The starting design was an antibody Fv that found no well-defined position on its target, a bacterial SWIM-type domain-containing protein, or possibly one domain of it. Every structure and outcome here is a computed estimate, presumably reasonable but never measured.

The target sequence was: MQSSLIGKVQKAKQYAQEPERVRFESFSIAFSGENGDHAVTYDHGKWNCSCHFFAGWEICCHTMAVERLLGVMVSDKQSYPELLSHAEAAVAAGA

The starting Fv was: VH: EVTLKESGPALVKPTQTLTLTCTFSGFSLDERYRNGGWIRQPPGKALEWLANIYRQDVKDYNPSLKNRLTISKDTSKNQVVLTMTNMDPVDTATYYCARKEGGVSDVWGQGTMVTVSS VL: DIQMTQSPSSLSASVGDRVTITCLASEDIYFFLAWYQQKPGKAPKLLIYAAAILHSGVPSRFSGSGSGTDYTLTISSLQPEDFATYYCQQFNDPPLTFGGGTKVEIK

The prefixes H: and L: mark the antibody's heavy and light chains, and unprefixed residues belong to the target. Numbering runs sequentially along each chain.

The first mutant, H:Gly103Phe in CDR-H3, ranked better and became the parent, the design on which further swaps were made. The Fv now had a defined position, with the new ring against Phe53, Gly56 and Trp57. Phenylalanine probably gave this aromatic patch an anchor that glycine could not supply.

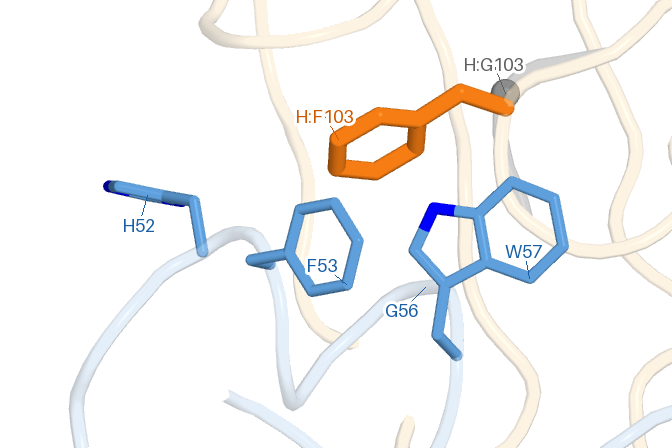
H:Gly103Phe is shown with the old residue in gray, the new in orange, and target residues His52, Phe53, Gly56 and Trp57 in blue. Here and below, any dashes link polar atoms that lie close in one sampled model; some don't hold up in repeat predictions, and the text doesn't count them.

Combining H:Glu101Tyr with H:Phe103Tyr was predicted to weaken binding. In the parent, H:Glu101 had touched Leu83 and hydrogen-bonded to the backbone of Glu82 and Leu83, despite Glu82's like charge. The mutant could not be placed reliably, leaving no new contacts to explain the decline.

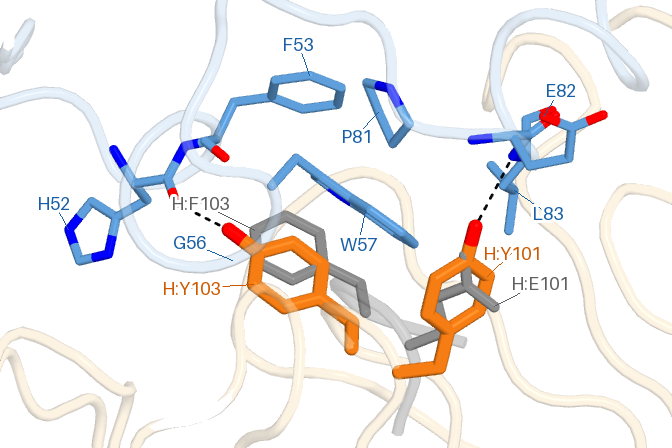
H:Glu101Tyr and H:Phe103Tyr appear with Phe53, Trp57, Glu82 and Leu83.

H:Arg55Asn with H:Glu101Met ranked worse and also left the placement uncertain. Asparagine could not preserve the salt bridge from H:Arg55, in CDR-H2, to Glu58, nor could methionine reproduce the glutamate's hydrogen bonds. Either loss might have mattered.

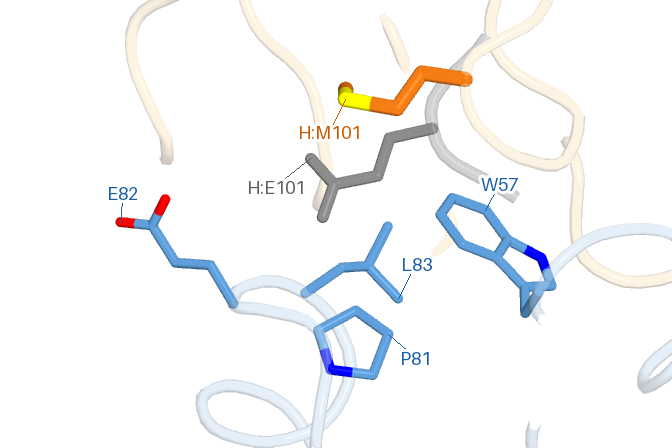
H:Glu101Met is drawn with Trp57, Pro81, Glu82 and Leu83.

The mutant carrying H:Tyr33Val, H:Glu101Tyr and H:Phe103Tyr was disfavored by the calculation. In CDR-H1, H:Val33 kept tyrosine's contacts and added a hydrogen bond from its backbone to Glu58. H:Tyr101 bonded to the backbone of Glu82, and H:Tyr103 to that of His52 and Phe53. Adding valine thus gave the double-tyrosine design a defined position, but these plausible contacts did not explain why it trailed the parent.

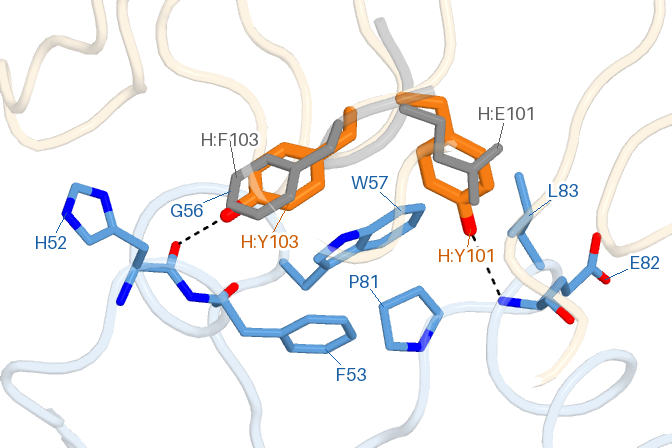
H:Glu101Tyr and H:Phe103Tyr are seen with His52, Phe53, Trp57, Pro81 and Glu82.

Pairing H:Tyr33Val with L:Ile53Phe was predicted to tighten binding, and both swaps were kept. Valine again lay against Trp57, Glu58 and Pro81 and made its backbone bond. Neighboring H:Arg32 traded its Glu58 salt bridge for hydrogen bonds to Ser79 and the Glu58 backbone. In CDR-L2, phenylalanine retained isoleucine's contact with His86 but lost Ala90. The smaller valine may have let CDR-H1 settle better, though neither swap was tested alone.

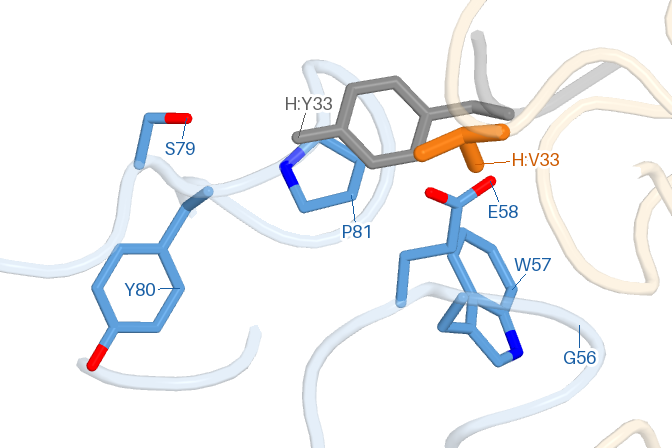
H:Tyr33Val is shown beside Trp57, Glu58, Ser79 and Pro81.

Together, H:Asn35His, H:Gln56Leu and H:Glu101Tyr ranked better and gave the next parent. Histidine in CDR-H1 preserved asparagine's hydrogen bond to the Gly56 backbone and added packing there. Leucine in CDR-H2 reached Glu58, whereas glutamine had made no lasting contact. Tyrosine kept the Glu82 backbone bond and lay against Trp57 and Pro81, while contacts with Leu83 and Leu84 fell away. Removing a negative charge beside Glu82 may have helped, but this tyrosine had also appeared in disfavored mutants, so the credit belonged to the set.

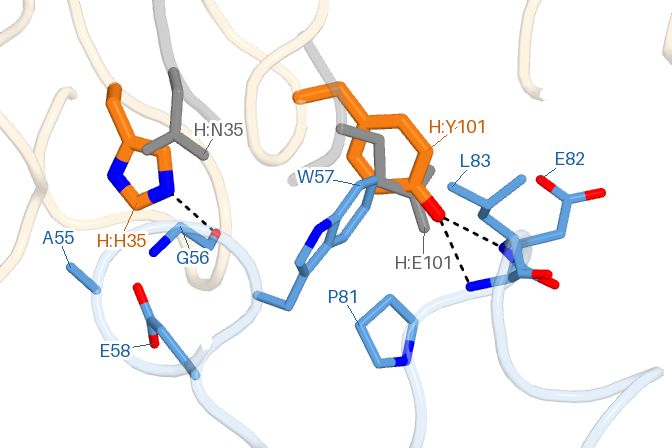
H:Glu101Tyr and H:Asn35His appear with Gly56, Trp57, Pro81 and Glu82.

A mutant with H:Arg32Leu, H:Leu56Tyr and H:Tyr101Phe was predicted to bind far more weakly. H:Leu32 lost arginine's hydrogen bonds and the Glu58 salt bridge that the parent had regained. H:Tyr56 left Glu58 and only grazed Asn48, while H:Phe101, lacking a hydroxyl, lost the Glu82 backbone bond. Stripping these polar interactions together was the likely cost.

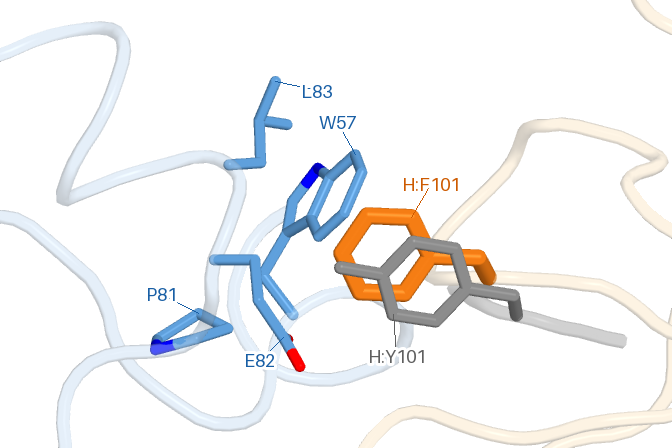
H:Tyr101Phe is drawn with Trp57, Pro81, Glu82 and Leu83.

H:Val104Leu in CDR-H3 with L:Leu96Phe in CDR-L3 was predicted to stabilize the complex, and this mutant became the parent. Neither old residue had been in steady contact with the target. The longer H:Leu104 reached Leu83, while L:Phe96 just brushed His52. Elsewhere, L:Phe31 gained Val91, L:Phe32 gained Leu84 and L:Phe91 gained Leu83, suggesting better hydrophobic packing along that target helix.

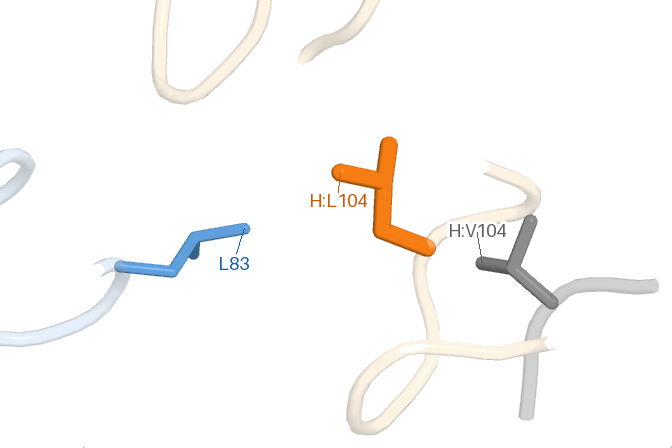
H:Val104Leu is shown with Leu83.

The CDR-L3 swaps L:Phe91Tyr and L:Asn92Ala left the ranking about level and were not kept. Tyrosine held on to Trp57 but lost Leu83, and H:Tyr101 lost a hydrogen bond to the Leu83 backbone. Neither L:Asn92 nor its replacement engaged the target consistently.

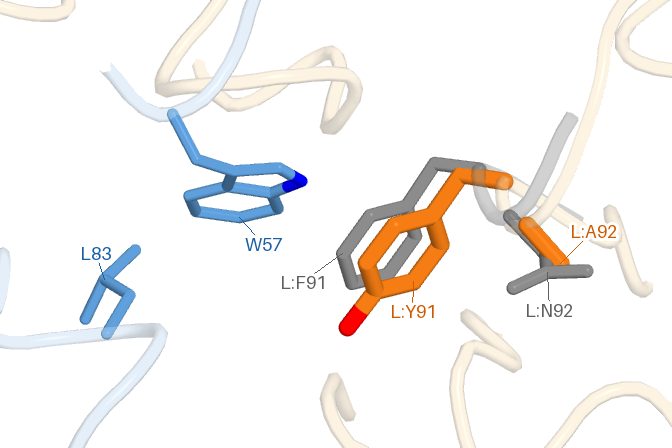
L:Phe91Tyr and L:Asn92Ala appear with Trp57 and Leu83.

L:Phe91Tyr alone was also about neutral in the calculation. The ring again kept only Trp57, and H:Tyr101 and H:Leu104 lost interactions with Leu83, while L:Phe32 picked up Ala87. The added hydroxyl seemed tolerated without offering any advantage.

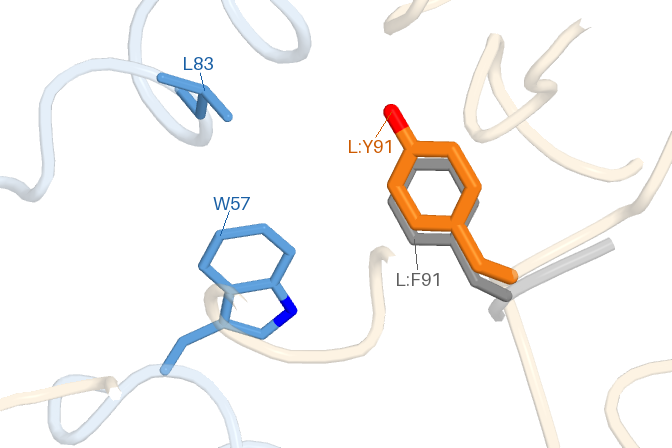
L:Phe91Tyr is seen beside Trp57 and Leu83.

H:Lys100Leu with L:Phe91Tyr ranked about the same as the parent, which stayed. Tyrosine once more gave up Leu83. Neither lysine nor leucine at that CDR-H3 position made a persistent contact, which may be why removing the charge mattered little.

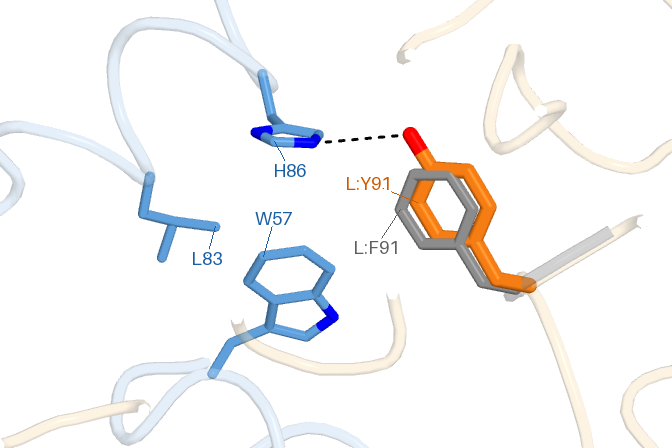
L:Phe91Tyr is drawn with Trp57, Leu83 and His86.

H:Gly102Asn with L:Phe32Val was predicted to destabilize the complex greatly. In CDR-L1, phenylalanine had spanned Phe53, Trp57 and Leu84, and the shorter valine held none of them. In CDR-H3, asparagine pressed against Trp57, which glycine had only skimmed, and adjacent H:Tyr101 lost Trp57, Pro81 and its Leu83 backbone bond. The missing ring, a crowded loop, or both could have been responsible.

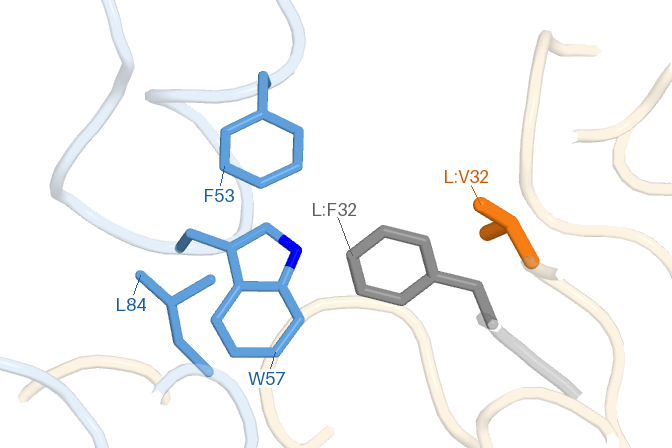
L:Phe32Val is shown with Phe53, Trp57 and Leu84.

On its own, L:Asn92Ala left predicted binding essentially unchanged and was set aside. That fitted a position with no stable target contact before or after.

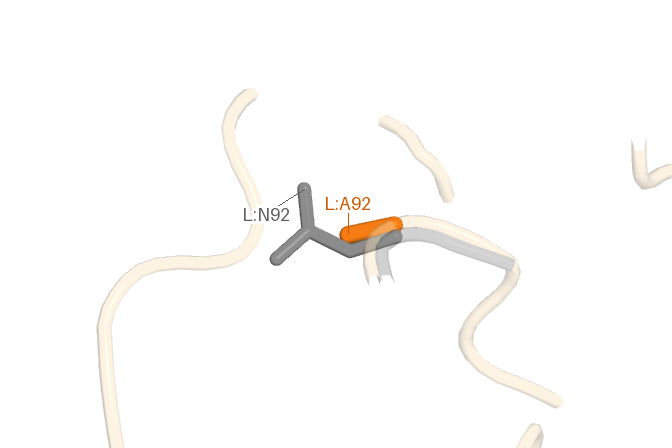
L:Asn92Ala appears with no target residue close enough to draw.

H:Arg34Ile in CDR-H1 with L:His55Glu in CDR-L2 ranked level with the parent and was not adopted. Neither position held the target in either form. H:Tyr101 lost its Trp57 contact and Leu83 backbone bond, apparently at little cost.

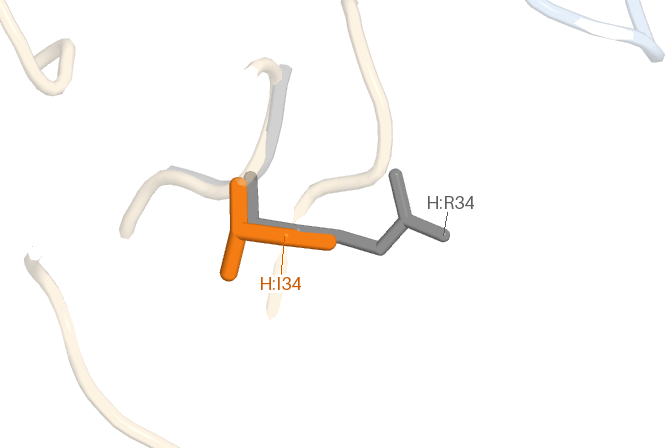
H:Arg34Ile is shown without any target residue in range.

H:Leu56Ile with H:Phe103Ser ranked worse. Serine scarcely reached Trp57, where phenylalanine had covered His52, Phe53, Gly56 and Trp57. Isoleucine exchanged leucine's packing against Phe54 and Glu58 for glancing contacts with Asn48 and Ala55. The result agreed with the earlier benefit of the ring, although both swaps removed packing.

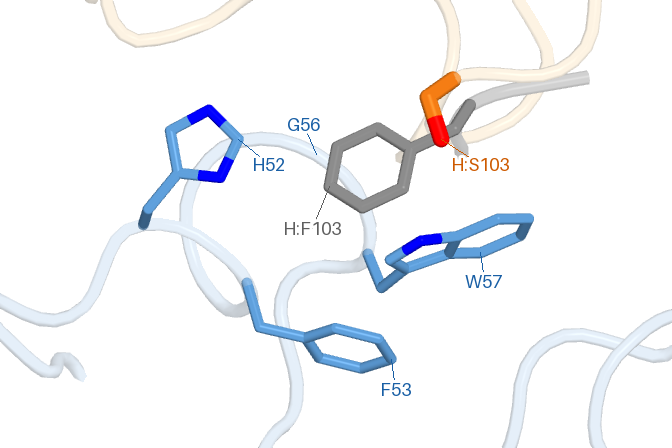
H:Phe103Ser is drawn with His52, Phe53, Gly56 and Trp57.

The pair H:Arg55Phe and L:Ala50Tyr was disfavored by the calculation. Phenylalanine replaced the Glu58 salt bridge with packing against Phe54 and Glu58 and a backbone bond to Ala55. In CDR-L2, tyrosine met Leu83 and His86 instead of alanine's partner, Ala87. Meanwhile, H:Leu56 lost its packing and H:Tyr101 lost Trp57, so the new rings apparently did not repay what they displaced.

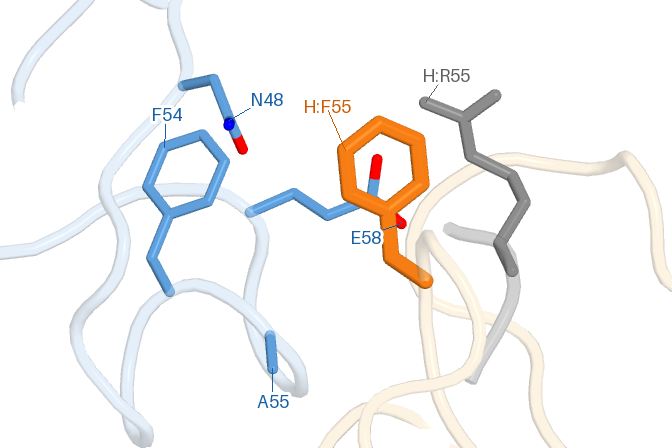
H:Arg55Phe appears with Asn48, Phe54, Ala55 and Glu58.

L:His55Glu alone made no clear difference to the ranking, and the parent stood. Neither side chain made regular contact with the target, so the new charge presumably had little to act on.

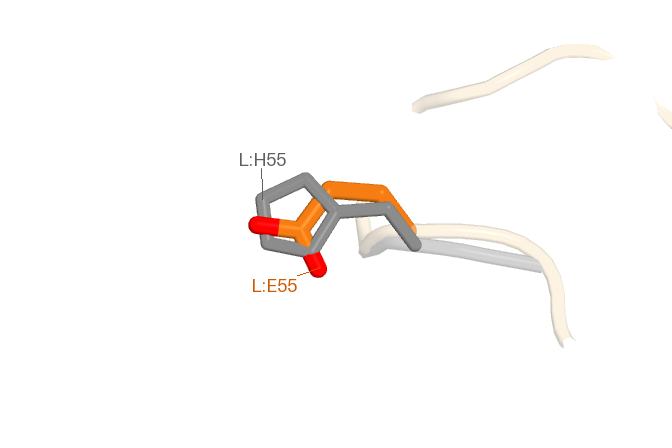
L:His55Glu is seen with no target residue near enough to include.

The best design was therefore the parent carrying H:Tyr33Val, H:Asn35His, H:Gln56Leu, H:Glu101Tyr, H:Gly103Phe, H:Val104Leu, L:Ile53Phe and L:Leu96Phe. It ranked far better than the start, with moderate confidence in its predicted interface.

Its sequence was: VH: EVTLKESGPALVKPTQTLTLTCTFSGFSLDERVRHGGWIRQPPGKALEWLANIYRLDVKDYNPSLKNRLTISKDTSKNQVVLTMTNMDPVDTATYYCARKYGFLSDVWGQGTMVTVSS VL: DIQMTQSPSSLSASVGDRVTITCLASEDIYFFLAWYQQKPGKAPKLLIYAAAFLHSGVPSRFSGSGSGTDYTLTISSLQPEDFATYYCQQFNDPPFTFGGGTKVEIK

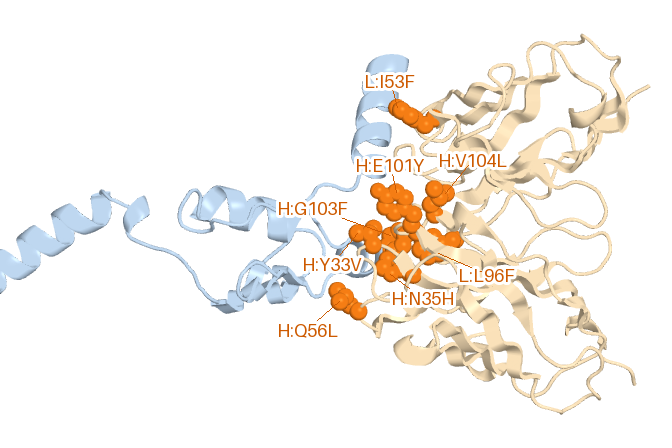
The whole complex shows the target in pale blue, the Fv in pale orange, and side chains changed from the start as orange spheres.

Overall, the predictions favored aromatic rings around Phe53 and Trp57. H:Phe103 had the clearest support, as it improved the design by itself, and L:Phe32 and L:Phe91 joined it at Trp57, the latter tolerating tyrosine. Along the helix from Leu83 to Val91, the favored design offered hydrophobic packing from H:Leu104 and light-chain rings, including L:Phe31, framework L:Tyr49 and L:Phe53.

Around that core, the predictions favored well-placed polar partners: H:Arg55 for the charge of Glu58, H:Arg32 for the backbone of Glu58 and Ser79, H:His35 for that of Gly56, and H:Tyr101 for that of Glu82 and Leu83. Compact H:Val33 and aliphatic H:Leu56 packed beside Glu58. Most of these preferences were inferred from combined swaps. With that caution, the calculations argued against shrinking H:Phe103 or L:Phe32, adding a hydroxyl to H:Phe103, or removing the arginines facing Glu58, and they showed little to gain from swaps that never reached the target.